Biochemist: The binder covers a groove between a strand and a helix, plus a neighboring glycine-rich loop, on a PDZ domain of human Partitioning defective 3 homolog.

The target is: MVKLVEVPNDGGPLGIHVVPFSARGGRTLGLLVKRLEKGGKAEHENLFRENDCIVRINDGDLRNRRFEQAQHMFRQAMRTPIIWFHVVP

The starting 88-residue minibinder is: QEEEEEEEEEEDEKLSEEEKIRLAVRLSRRLKKKRSGRIMRRIFRLAQRLEERFEDDEEVQEAFFFAGFGVREEIIEFAEVIERRLNQ

Computed backbone of the complex, before any changes:
Amino acid sequence: MVKLVEVPNDGGPLGIHVVPFSARGGRTLGLLVKRLEKGGKAEHENLFRENDCIVRINDGDLRNRRFEQAQHMFRQAMRTPIIWFHVVP
Amino acid sequence: QEEEEEEEEEEDEKLSEEEKIRLAVRLSRRLKKKRSGRIMRRIFRLAQRLEERFEDDEEVQEAFFFAGFGVREEIIEFAEVIERRLNQ
């Protein structure tokens, strides 16, 4: 059900357009992949598909977090050599 | 081609903060006219170096977050946001 996506952090944007998928109270349930950038990393390497929902970044679970916390989690992940995403297709 | 990008990265690293911002803005104008993956990658590398200087700036951090996932429009948006910081 959940799939694990390994993305080397070797530079360059992932090439996906995400929107927060939120529950009541402004808490995030995940990041919904709405679109892939044509010719971008995600499309070229088949990392994500439209309507995938990202629920974890590295050790950080996005579910039941505020959007500010999700931003912080992503910023910390950008410091690591490999970013692991947990994705619900 | 990767060797050329490594040379660009090394040159860009030497730029001052203001020079980095001005370069990102200039590149974003070119990106508005024509899609270019190379330009998007270059702006993103500049953004990674720039966002650290604005860690308490919610608008910059939100723009960086979306640029990090990175479609053309959001990378251009980051450049516009950071441009407003040149005169602050």

Structural biologist: None of these binders has been made or assayed; structures and outcomes alike are computed.

Biochemist: Binder M40 rests against target E37, and Q48 grazes target N9 and M78. Is M40L+Q48L better, worse or equivalent?

Structural biologist: Far better, by prediction, so it becomes the parent, the design we build on. L40 brushes target P13, L48 brushes target G11 and M78, and binder E51 gains a salt bridge to target R79. These light leucine contacts hardly explain so large a gain.

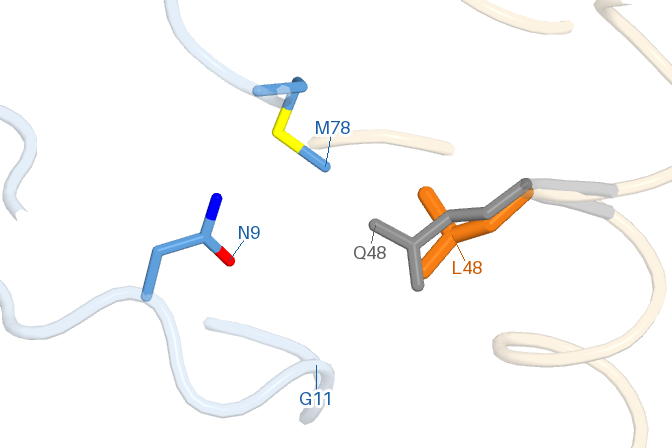
Q48L beside target N9, G11 and M78, with the old side chain gray, the new orange and target residues blue. Here and below, any dashes link polar atoms that lie close in one sampled model; only those that persist from model to model count as bonds in the text.

Biochemist: Binder E51 pairs with target R75 and R79, while F69 nestles among target I16, V18, L31, F74 and F85. Does E51A+F69T improve the fit?

Structural biologist: No, predicted binding worsens, and the parent stays. A51 loses both salt bridges. T69 keeps the backbone hydrogen bonds to target G15 and I16 but fills less of the groove. Either loss could matter.

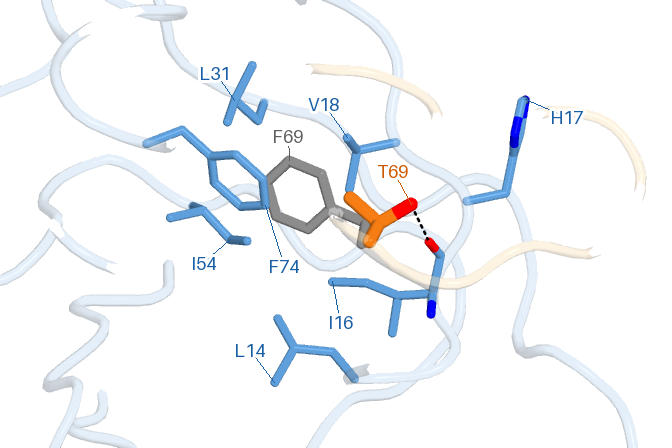
F69T among target I16, V18, L31 and F74.

Biochemist: Binder F44 lies on target G11, G12 and P13, and E51 bridges those arginines. Does F44L+E51A outperform the parent?

Structural biologist: Yes, it is predicted to, and both substitutions carry forward. L44 contacts target P13, A51 only skims target R75, and binder F64 now leans on that arginine. Improved packing may outweigh the lost charge pairs.

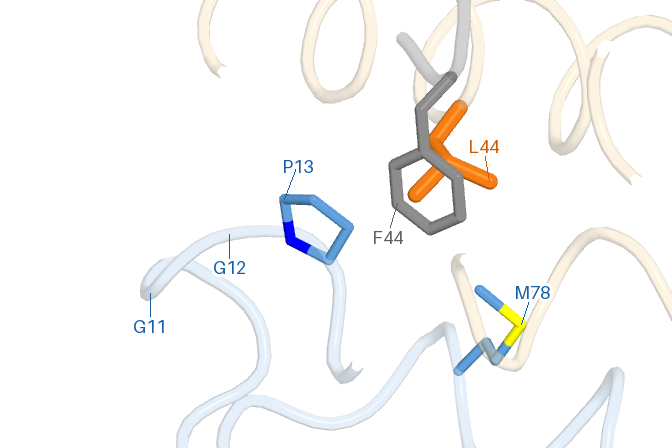
F44L near target G11, G12, P13 and M78.

Biochemist: Binder A51 skims target R75, and loop residue V71 touches target G15, I16, H17 and E37. True or false: A51E+V71I costs binding.

Structural biologist: True, the computed loss is large, so we keep the parent. I71 has the same neighbors as valine. E51 regains both target arginines, but binder E52 and E55 lose their bridges to them. The glutamates may compete, or isoleucine may crowd the loop.

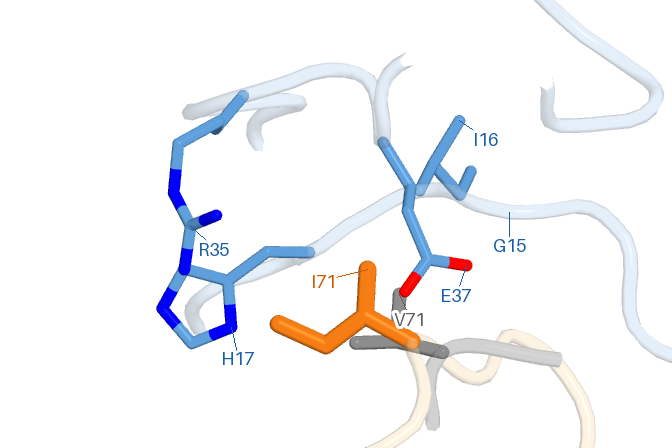
V71I beside target G15, I16, H17 and E37.

Biochemist: Binder F66 meets target F67, and F69 fills the hydrophobic groove. Does F66Y+F69T give better affinity?

Structural biologist: Yes, better predicted affinity, making this the parent. Y66 still meets target F67, while T69 touches target L14, V18 and F74 and retains its backbone bonds. Binder L44 also reaches target G12 and M78. F69T has now appeared in both a loss and a gain, so the accompanying residues probably matter.

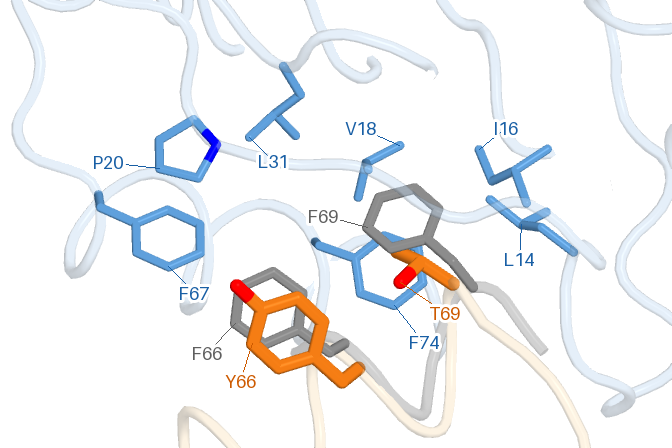
F66Y+F69T with target L14, V18, F67 and F74.

Biochemist: Binder R41 lies against target D10 and G11; F65 sits among target V18, L31, F67, Q71 and F74. Does binding get worse or better with R41I+F65I?

Structural biologist: Much worse, the prediction says, and the parent stands. The binder cannot be placed reliably, so new contacts are unknown. Losing the well-surrounded aromatic ring is a plausible cause.

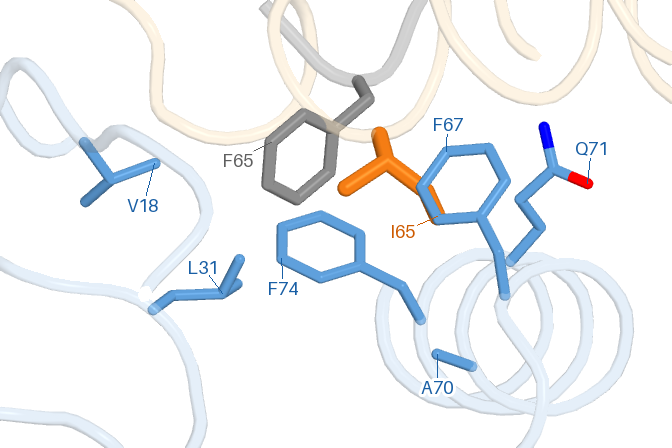
F65I amid target V18, L31, F67, Q71 and F74.

Biochemist: Binder A51 grazes target R75, and G70 shares a backbone hydrogen bond with target G15. How does A51E+G70M rate?

Structural biologist: As a far worse binder in the modelling, so neither is kept. No dependable bound arrangement emerges. Methionine may not fit where the backbones meet, though A51E also features in an earlier large loss.

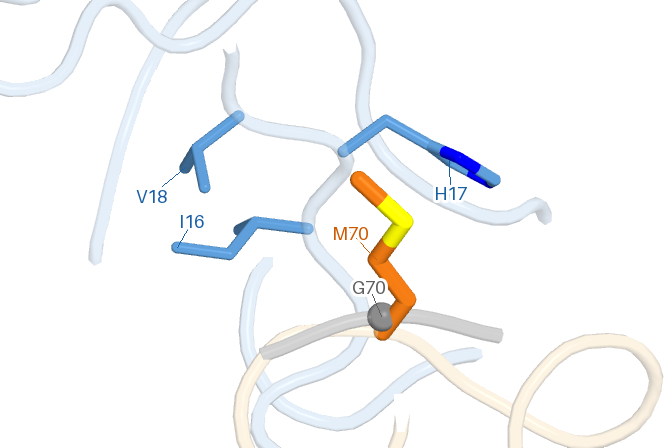
G70M near target I16, H17 and V18.

Biochemist: Does F65M alone, replacing the ring seated between target V18, L31, F67, Q71 and F74, improve complementarity?

Structural biologist: No, predicted binding falls sharply, and the parent remains. Placement is again uncertain, but here a single substitution is responsible. Methionine is hydrophobic too, so this patch probably needs phenylalanine's broad, rigid shape.

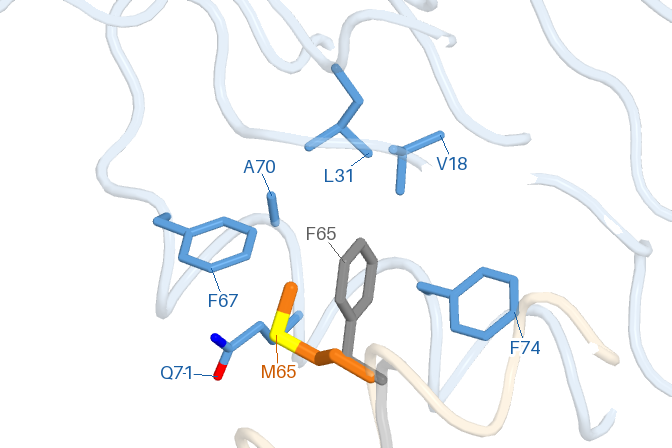
F65M laid onto the parent's pose, with target V18, L31, F67 and F74.

Biochemist: Binder R41 contacts target D10 and G11, and Y66 contacts target F67. Does R41G+Y66I beat the parent?

Structural biologist: No, it is predicted to underperform badly and is dropped. There is no trustworthy complex to inspect. Glycine could loosen the binder's third helix and give up the loop contact, while isoleucine removes an aromatic partner for target F67.

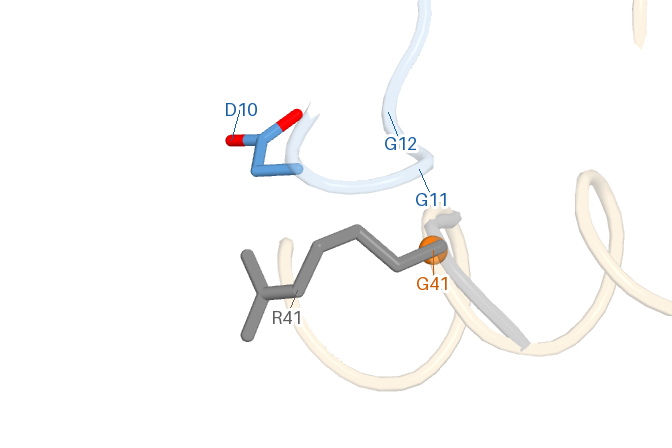
R41G laid onto the parent's pose, beside target D10, G11 and G12.

Biochemist: Binder V71 now rests only on target E37. True or false: V71G sacrifices some binding.

Structural biologist: False; it gains predicted binding and becomes the parent. G71 hydrogen-bonds through its backbone to target E37, although binder T69 loses contact with target V18. Glycine's flexibility may let the loop turn to make that bond.

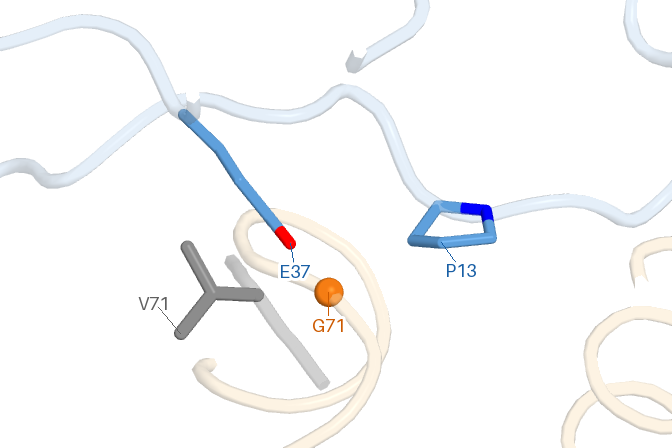
V71G with target P13 and E37.

Biochemist: Binder R45 brushes target D10 and G11, and G68 bonds to the backbone of target L14. Does R45T+G68R raise affinity?

Structural biologist: No, expected affinity is poorer, so the parent holds. T45 has no lasting contact. R68 adds hydrogen bonds to target N9 and G12 and presses on target F74 and M78, but binder L44 and L48 both lose that methionine. The arginine may displace useful packing.

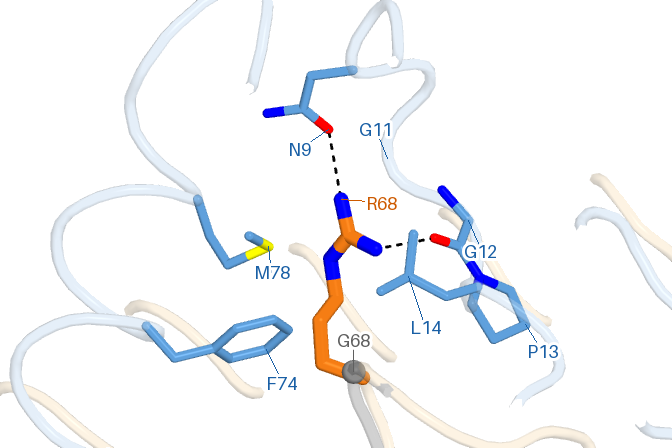
G68R among target N9, G12, L14, F74 and M78.

Biochemist: Binder E62 just reaches target F67 and Q71, part of the patch that binder F65 occupies. Is E62K+F65V worse or better?

Structural biologist: Far worse, by prediction, and it is set aside. K62 remains peripheral, while V65 retains target Q71 and F74 but loses V18, L31 and F67. Valine looks too short, consistent with the other substitutions there.

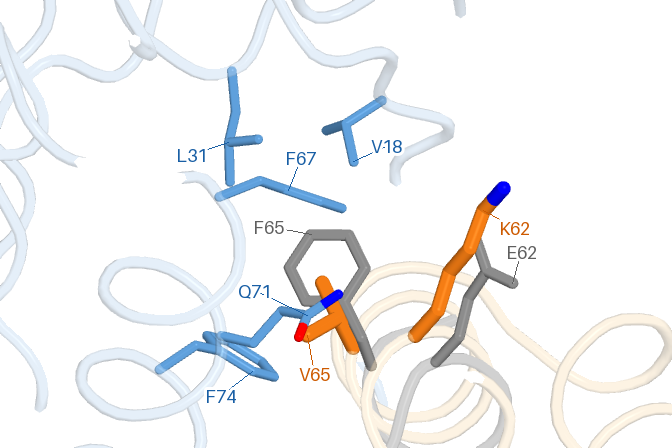
E62K+F65V beside target V18, L31, F67, Q71 and F74.

Biochemist: Binder E52 pairs with target R79, and Y66 leans on target F67. Is E52D+Y66W better, worse or equivalent?

Structural biologist: About equivalent in predicted binding, leaving the parent in place. D52 bridges target R75 and R79, and W66 touches target V18 and F67. Preserving an acid and an aromatic ring may be enough, with no evident benefit from the added contacts.

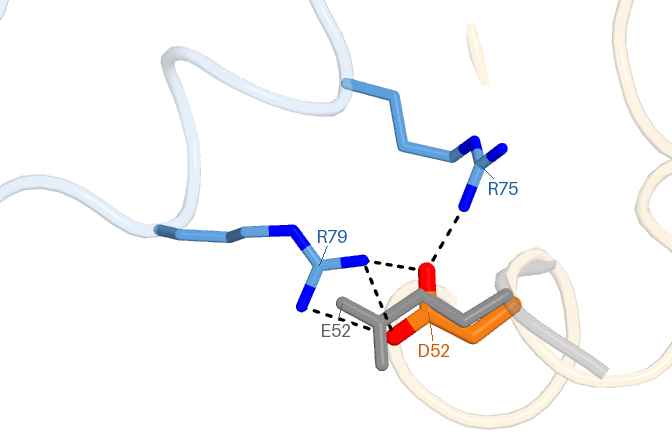
E52D with target R75 and R79.

Biochemist: Binder L44 covers target G12, P13 and M78, and L48 lies along target R75, M78 and R79. Does L44S+L48I improve the interface?

Structural biologist: No, modelled binding weakens, and both leucines stay. S44 merely grazes the target loop, and I48 holds only target M78. Reduced nonpolar coverage is the likely reason, though the two effects cannot be separated.

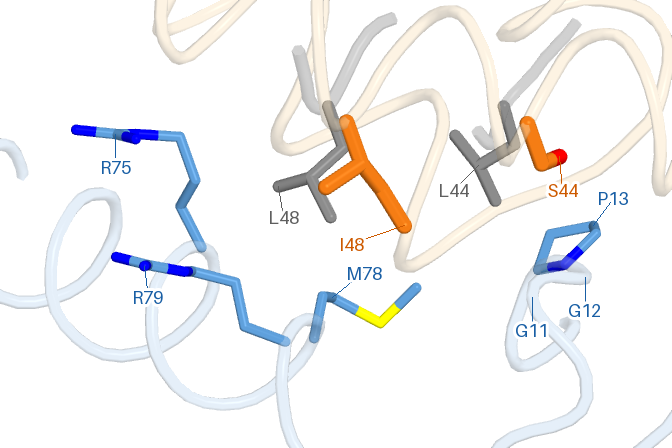
L44S+L48I near target G12, P13, R75, M78 and R79.

Biochemist: Binder T69 touches target L14 and F74, with backbone bonds to target G15 and I16. Does T69F outperform the parent?

Structural biologist: No, they are predicted to perform alike, so threonine stays. F69 also reaches target V18, L31, I54 and F85, but binder F64 loses target F74, and binder G71 loses its bond to target E37. Those losses may offset the deeper packing.

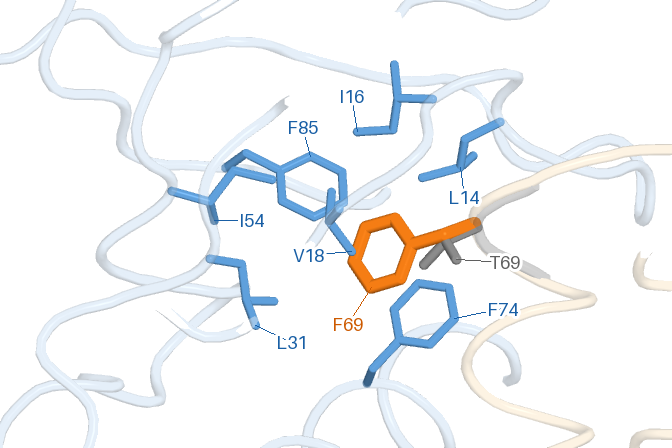
T69F among target L14, I16, V18, L31, I54, F74 and F85.

Biochemist: Binder G68 makes a backbone hydrogen bond with target L14. Does G68N give better affinity?

Structural biologist: No, computed affinity drops, and glycine is retained. N68 keeps the bond and contacts target F74 and M78, while binder L44 and L48 lose that methionine, as with arginine here. A side chain at this position seems to intrude on their packing.

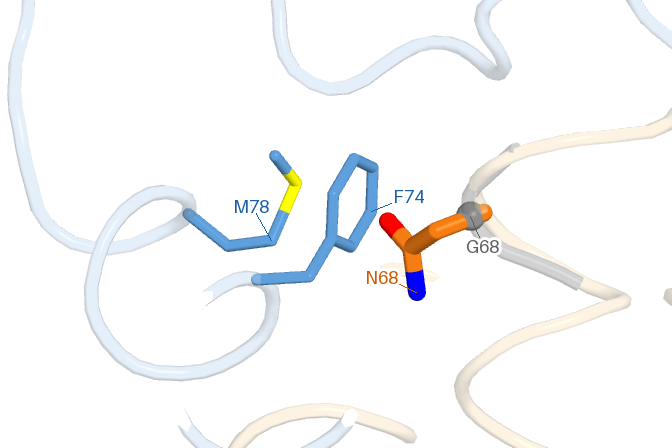
G68N beside target F74 and M78.

Biochemist: Which design comes out best overall?

Structural biologist: The one carrying M40L+F44L+Q48L+E51A+F66Y+F69T+V71G, predicted to bind far better than the start, with a confidently modelled interface.

Its sequence is: QEEEEEEEEEEDEKLSEEEKIRLAVRLSRRLKKKRSGRILRRILRLALRLAERFEDDEEVQEAFFYAGTGGREEIIEFAEVIERRLNQ

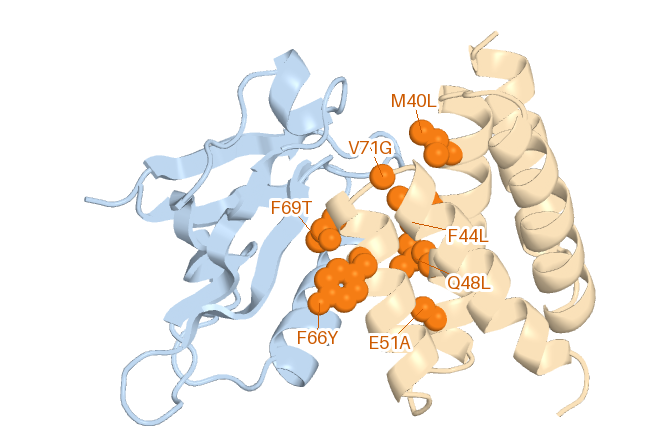
The final complex, with the target pale blue, the binder pale orange and side chains that differ from the start as orange spheres.

Biochemist: What does this target want from a binder?

Structural biologist: The predictions favor phenylalanine at binder position 65, against target V18, L31, F67, Q71 and F74, with an aromatic neighbor at 66. Binder residues 68 to 70 supply backbone bonds to target L14, G15 and I16. Glycine is favored at 68 and 71, and possibly 70, while 69 accepts threonine or phenylalanine.

On the binder's third helix, leucines at 40, 44 and 48 cover target P13 and M78 between them, and R41 lies on the glycine-rich loop. Acids at binder 52 and 55 pair with target R79 and R75.

The predictions argue against nonaromatic replacements at binder 65 and bulky side chains at 68. Less certainly, since the evidence comes from paired substitutions, they also disfavor serine at 44, losing arginine at 41 and restoring glutamate at 51.